Q: The target is phosphoribosyl-AMP cyclohydrolase, with this sequence: MSDPLLDAADFTDDGLIPAIVQDAETDQVLMMAYMTAETLQETLDTGRMVYWSRSRQERWVKGQTSGHTQTVEEARLDCDGDTLLFRVHQEGGACHTGFRSCFHRRAADDGWTTDGEKVFDPDAVYE

The starting binder is this nanobody: QWQLVESGGGLVQAGGSLRLSCTASGFTLSPYFMAWYRQTAGNEREWVAFINTDGYTSYAKSVKGRFTISRDNAKNTVYLQMNSLKPEDTAVYYCATTRIPLLPPASLHWGQGTPVTVSS

Predicted structure:
Amino acid sequence: MSDPLLDAADFTDDGLIPAIVQDAETDQVLMMAYMTAETLQETLDTGRMVYWSRSRQERWVKGQTSGHTQTVEEARLDCDGDTLLFRVHQEGGACHTGFRSCFHRRAADDGWTTDGEKVFDPDAVYE
Amino acid sequence: QWQLVESGGGLVQAGGSLRLSCTASGFTLSPYFMAWYRQTAGNEREWVAFINTDGYTSYAKSVKGRFTISRDNAKNTVYLQMNSLKPEDTAVYYCATTRIPLLPPASLHWGQGTPVTVSS
Repeated sequence: MSDPLLDAADFTDDGLIPAIVQDAETDQVLMMAYMTAETLQETLDTGRMVYWSRSRQERWVKGQTSGHTQTVEEARLDCDGDTLLFRVHQEGGACHTGFRSCFHRRAADDGWTTDGEKVFDPDAVYE
Repeated sequence: QWQLVESGGGLVQAGGSLRLSCTASGFTLSPYFMAWYRQTAGNEREWVAFINTDGYTSYAKSVKGRFTISRDNAKNTVYLQMNSLKPEDTAVYYCATTRIPLLPPASLHWGQGTPVTVSS
């Protein structure tokens, strides 16, 4: 059966759509990642963020192992239909580096400067 | 017509426990995500807990480890077990469906809520 939400999404030739992920409580942008029609459908059906890893060529449920989960509050599609925006309630960090947001490096005069909120020690998680 | 009705609130001393109930009438809960929210003075709603259709749960940092959301589809009811209550937990508690823009749209409204007061 067709799903109007999926039908409106414009996936690339490789079957991918980018998703911007935003903190539902603070409006902070947390990360950007890719989804397929299948992971988008699973996200809508479960309320848990499910992504497609391009490097590992597999789906992954955010926080299934680490507990750093993202529970969906709201989904939006951009005007061209080729980008999704999810507002989420996030447990812990979005980034494997230990930061709440993957966008923790800011442009400065002498390069990129780290200034984000660190919420866990990545060395302790991945021992 | 379908409604969500919260109950089980009251006055409790810090460290105590309460169990809130949210019962649906006019529709069946089982296909819907359910959540608890709470509201203090000033109109700001705060998300508390979430449960999906297959038992996945998620909690706000301020309540994790103390609160447990559960559902009983046979009774058409969602529960919030609140343990180790703190004065900061004082609020009016609401249940709601939390869905990505699918049915039912009317679940975007909360019922009257059930007030919880935690005294020190």

A: Every structure and outcome here is a computed prediction, and none rests on measured binding.

Q: Numbering each chain sequentially, do you think I100S pushes the binder's affinity up or down?

A: Down, and far down, in the prediction. I100, in the binder's CDR3, only grazes target L44, yet with serine no reliable binding pose emerges. Losing a hydrophobic side chain may matter, but so light a contact doesn't explain the size of the drop.

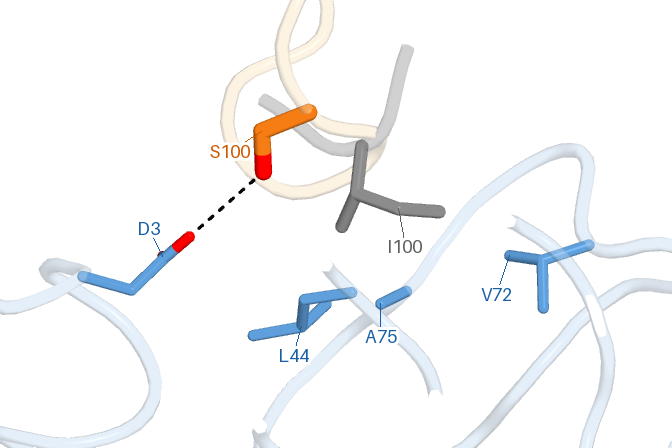
I100S near target D3, L44, V72 and A75, with the old side chain gray, the new one orange and target residues blue. Each close-up shows one of several predicted models, with close polar atoms joined by dashes; only those that persist from model to model count as bonds in the text.

Q: Would Y56A disrupt binding to the target?

A: Yes, predicted binding is badly disrupted. Y56, in CDR2, lies against target R48 and T69 and hydrogen bonds to T69 and T71. Alanine has neither the ring nor the hydroxyl, which is probably why the variant finds no clear placement.

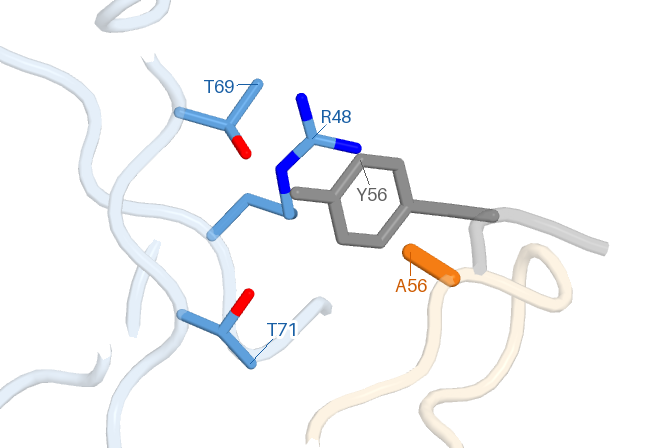
Y56A beside target R48, T69 and T71.

Q: Tell me whether F50M affects how the binder binds.

A: It seems to: modelled binding weakens greatly. The CDR2 residue F50 rests on T71 in a target strand, while the methionine variant has no dependable pose. Methionine is also hydrophobic, so the flat, rigid shape of the ring may be what counts.

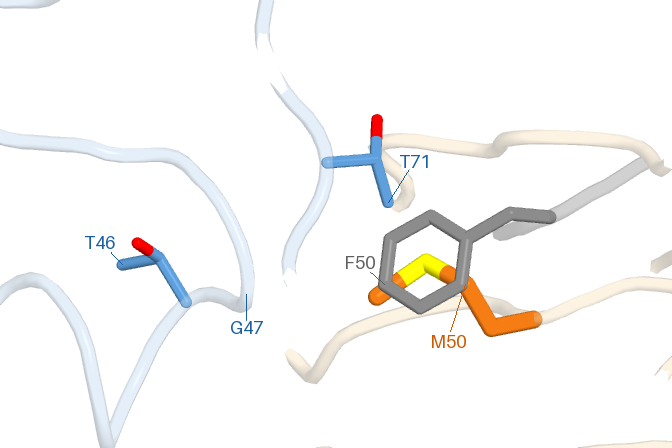
F50M with target T46, G47 and T71.

Q: For the Y56D variant, which way does binding move, if at all?

A: Downward: predicted binding deteriorates sharply, and the binder's position becomes uncertain. A negative charge might look like a partner for target R48, but aspartate is short and presumably cannot replace the ring's broad contact with R48 and T69.

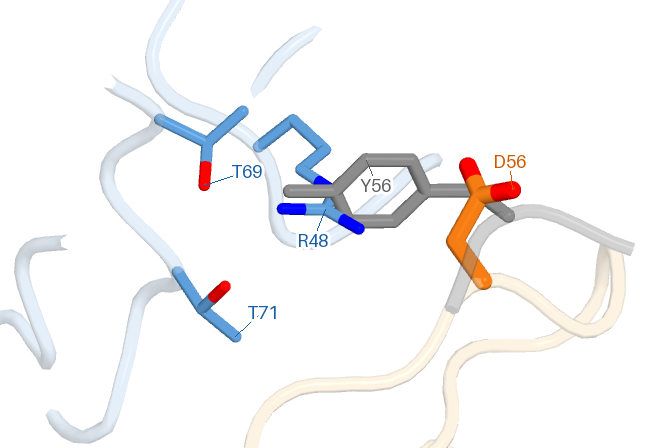
Y56D alongside target R48, T69 and T71.

Q: Would swapping the running best for the Y56T variant improve our hit?

A: No, it's a large predicted setback, with no trustworthy pose. Threonine keeps a hydroxyl but holds it close to the backbone, probably too far from target T69 and T71, and it offers little surface to R48.

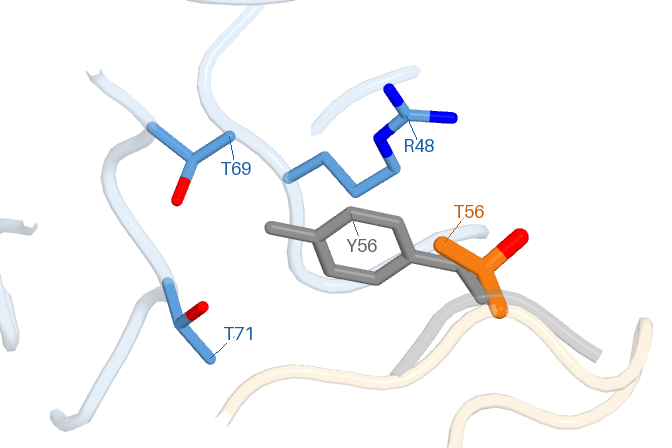
Y56T laid onto the earlier design's pose, with target R48, T69 and T71.

Q: What's your view on S58M: does affinity go up or down?

A: Steeply down, as computed. S58, in CDR2, sits against target T71 and hydrogen bonds to it. Methionine removes the hydroxyl and adds bulk, and either could explain why no convincing complex results.

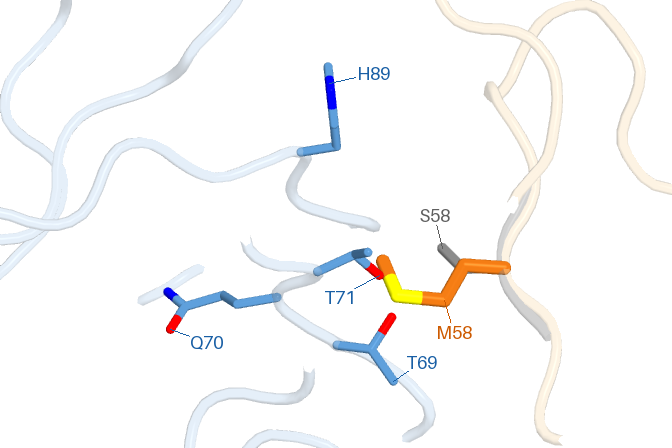
S58M overlaid on the earlier pose, near target T69, Q70, T71 and H89.

Q: Would Y56R disrupt binding?

A: Yes, severe disruption is predicted, and the pose is unresolved. Arginine is long, but it trades the ring lying on target R48 and T69 for a flexible, positive side chain that R48 may repel.

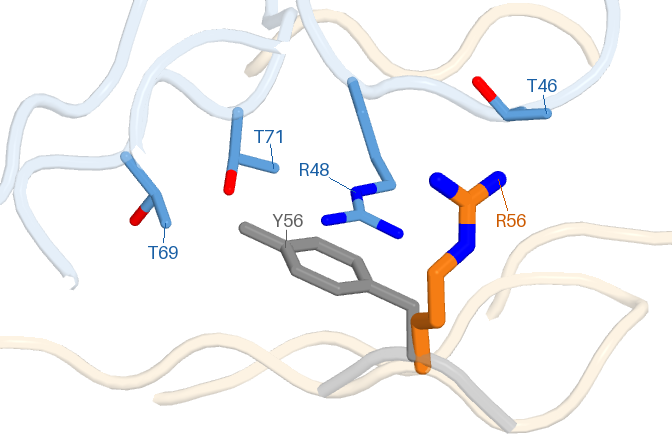
Y56R placed on the earlier pose, with target T46, R48, T69 and T71.

Q: Does F33I affect how the binder holds the target?

A: It appears to: expected binding is much weaker. F33, in CDR1, covers target D45, T46 and G47, where a helix runs into a loop. The isoleucine variant cannot be placed reliably, perhaps because a branched side chain fits this helix end less well than a flat ring.

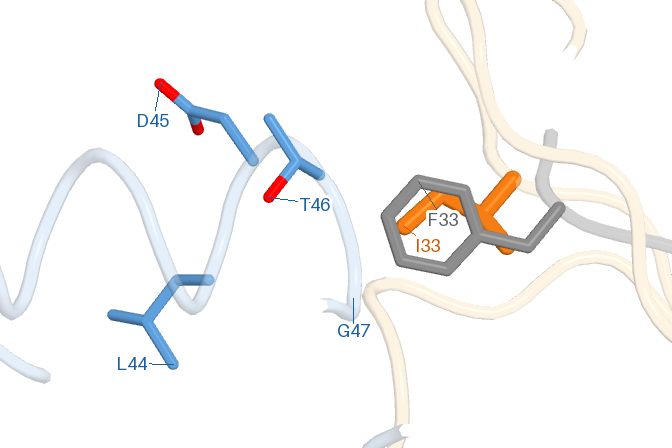
F33I near target L44, D45, T46 and G47.

Q: For Y56W, what is the direction of any change in binding?

A: Upward: predicted binding improves, and this becomes the running best. Tryptophan keeps the packing against target R48 and T69 but gives up tyrosine's hydrogen bonds to T69 and T71. Nearby, binder N52 gains packing against target T46. Since alanine, aspartate, threonine and arginine all fare far worse at position 56, a broad aromatic face seems to matter more than those hydrogen bonds.

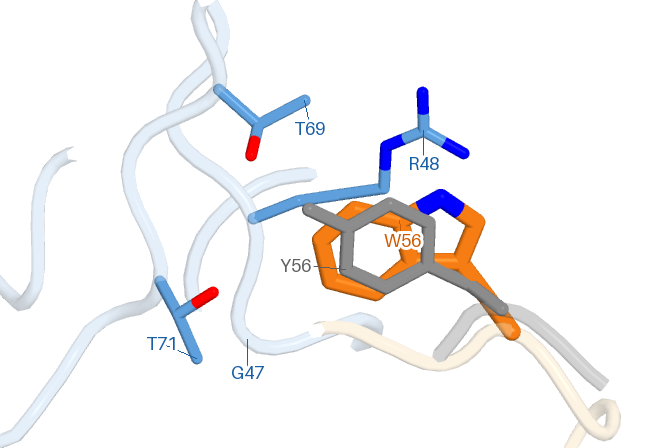
Y56W with target G47, R48, T69 and T71.

Q: With Y56W carried forward, would adding S58K improve our hit?

A: No, the prediction is a major setback. Serine's hydrogen bond to target T71 gives way to a variant with no settled pose. Charged lysine and nonpolar methionine both do poorly, suggesting that this spot needs a small side chain, a hydroxyl, or both.

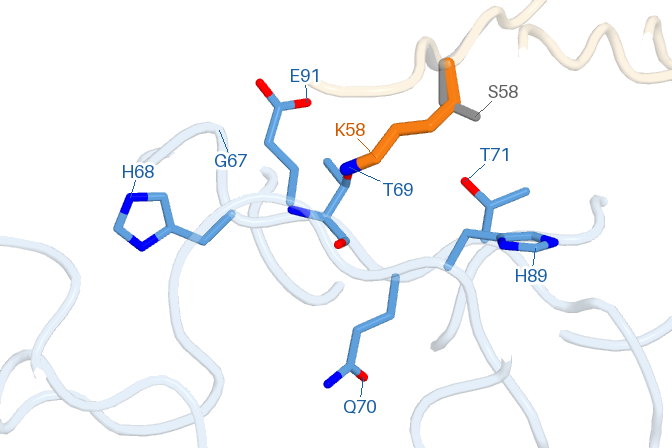
S58K laid onto the earlier pose, among target G67, H68, T69, Q70, T71, H89 and E91.

Q: Would you expect N52T to raise or lower affinity?

A: Lower it greatly, by the prediction. N52, in CDR2, touches target T46 and hydrogen bonds to its backbone. Threonine is polar too, but it is shorter and branched and may not reach that backbone. No credible pose remains to confirm this.

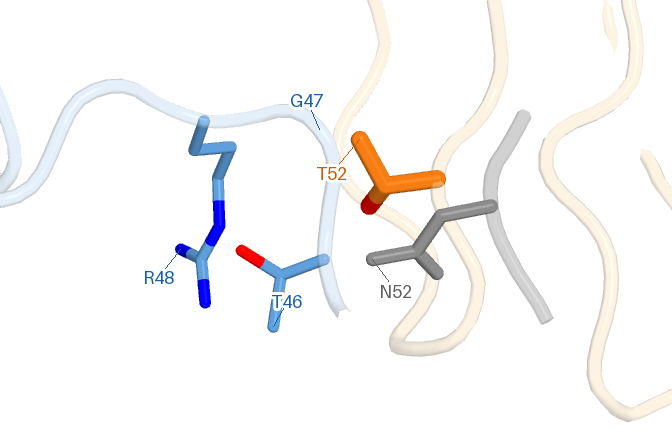
N52T beside target T46, G47 and R48.

Q: Would T53E disrupt binding to the target?

A: Yes, modelled binding suffers heavily. T53, also in CDR2, just brushes target D45, and the glutamate variant has no well-defined placement. Repulsion between the acidic side chains is a plausible cause, so even a marginal position may restrict what fits.

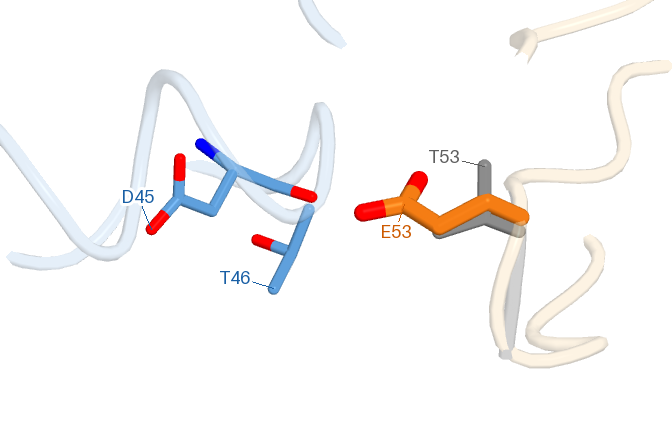
T53E superimposed on the earlier pose, by target D45 and T46.

Q: Tell me whether F33N has any effect on binding.

A: It seems to: predicted binding weakens. The ring's packing over target D45, T46 and G47 is replaced by a hydrogen bond to the D45 backbone, and the binder shifts position. That bond apparently doesn't make up for the lost aromatic surface.

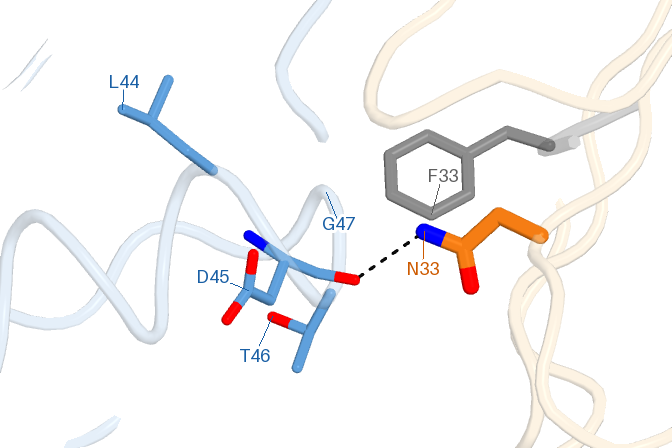
F33N with target L44, D45, T46 and G47.

Q: For the I100R variant, indicate the direction of any change.

A: There is no clear direction: computed binding is about the same, so I100 stays. In the running best, isoleucine nestles against target L44 and V72. Arginine keeps the L44 contact, loses V72 and forms salt bridges with target D3 and D45. Its long stem may supply nonpolar contact that serine cannot, while the salt bridges may only offset the lost packing and the cost of taking charges out of water.

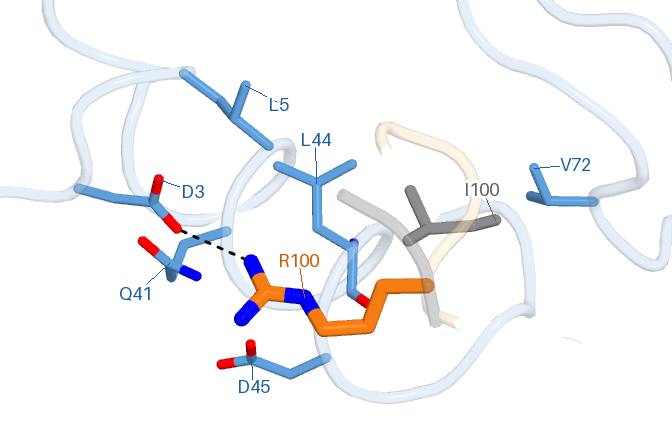
I100R among target D3, L5, Q41, L44, D45 and V72.

Q: Would replacing the running best with the L102G variant improve our hit?

A: Yes, an improvement is predicted, and L102G joins Y56W in the running best. L102, in CDR3, has no consistent contact with the target, whereas glycine makes a backbone-to-backbone hydrogen bond with A75 in a target strand. Glycine's flexibility probably lets the loop approach that strand. Binder P101 also gains contact with target G47, while binder F33 loses its packing on G47 and binder N52 its packing on target T46.

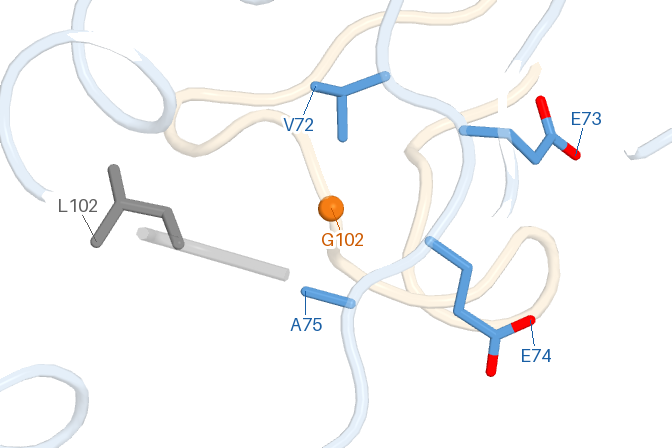
L102G, with the old binder laid onto the new pose, beside target V72, E73, E74 and A75.

Q: From there, does P101F push affinity up or down?

A: Far down, according to the prediction. P101, in CDR3, fits against target L44, G47 and V72. Phenylalanine keeps those contacts, adds T46 and makes a backbone-to-backbone hydrogen bond with L44. At target T71, binder S58 gains packing and binder W47 loses it. These contacts don't account for so large a loss; proline may be holding the loop in a useful shape.

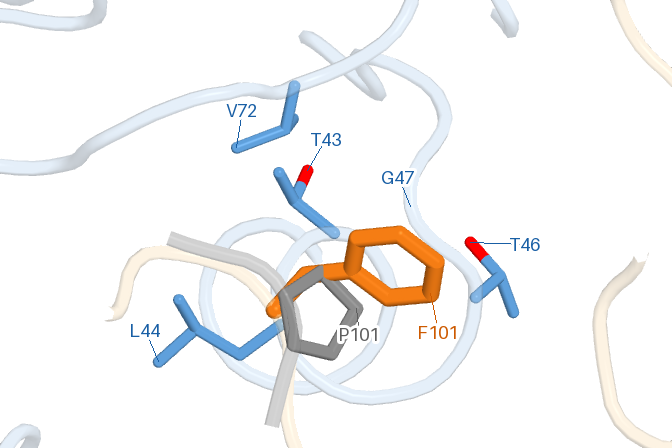
P101F near target T43, L44, T46, G47 and V72.

Q: Would binding be disrupted by F50H?

A: Yes, strongly, as modelled. F50 now lies against target G47 and T71, and with histidine the pose becomes unreliable. Histidine is aromatic but smaller and more polar, so a ring alone seems insufficient.

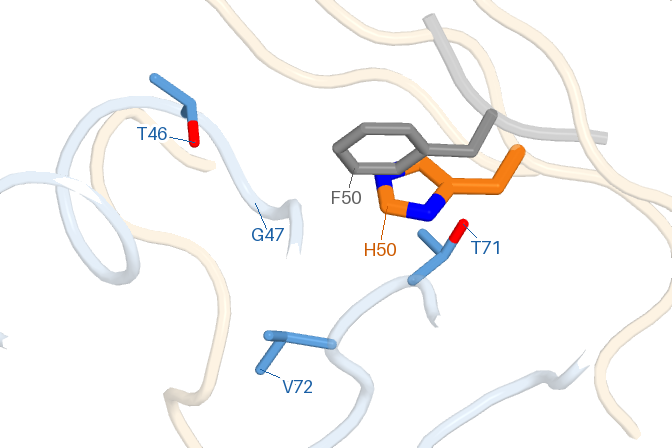
F50H with target T46, G47, T71 and V72.

Q: Does F50Y affect how the binder binds?

A: Apparently so: predicted binding weakens, though less than in the histidine step. Tyrosine preserves the packing on target G47 and T71, but the binder's framework residue W47 loses contact with T71. The ring seems to suit the site, while the added hydroxyl may crowd it or be costly to bury.

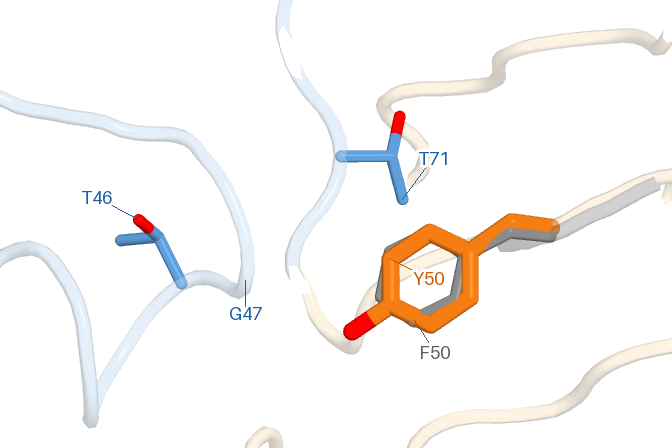
F50Y beside target T46, G47 and T71.

Q: Where does that leave the design?

A: The overall best is Y56W/L102G, predicted to bind far better than the start, with moderate confidence in its modelled interface. Its sequence is: QWQLVESGGGLVQAGGSLRLSCTASGFTLSPYFMAWYRQTAGNEREWVAFINTDGWTSYAKSVKGRFTISRDNAKNTVYLQMNSLKPEDTAVYYCATTRIPGLPPASLHWGQGTPVTVSS

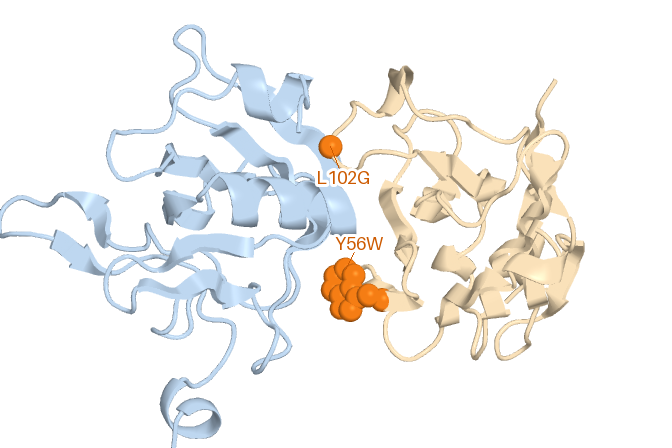
The whole Y56W/L102G complex, with the target pale blue, the binder pale orange and the changed side chains as orange spheres.

Q: What does this target want from a binder?

A: The predictions favor aromatic faces against its helix end and the neighboring loops and strand: binder F33 on target D45 and T46, F50 on G47 and T71, and W56 on R48 and T69. Beside them, they favor compact hydrogen bonding residues, with binder N52 reaching the backbone of target T46 and binder S58 reaching target T71.

In CDR3, they favor proline at 101 against target L44, G47 and V72, glycine at 102 for backbone pairing with target A75, and isoleucine or arginine at 100. Other modelled contacts go untested: binder Y37 hydrogen bonds to target E73, W47 rests on T71 and H89, K64 forms a salt bridge with E91, and P104 touches E74.

On the binder, the predictions argue against giving up the rings at 33, 50 or 56, adding polarity at 50, putting long side chains at 58, and using threonine at 52, glutamate at 53, serine at 100 or phenylalanine at 101.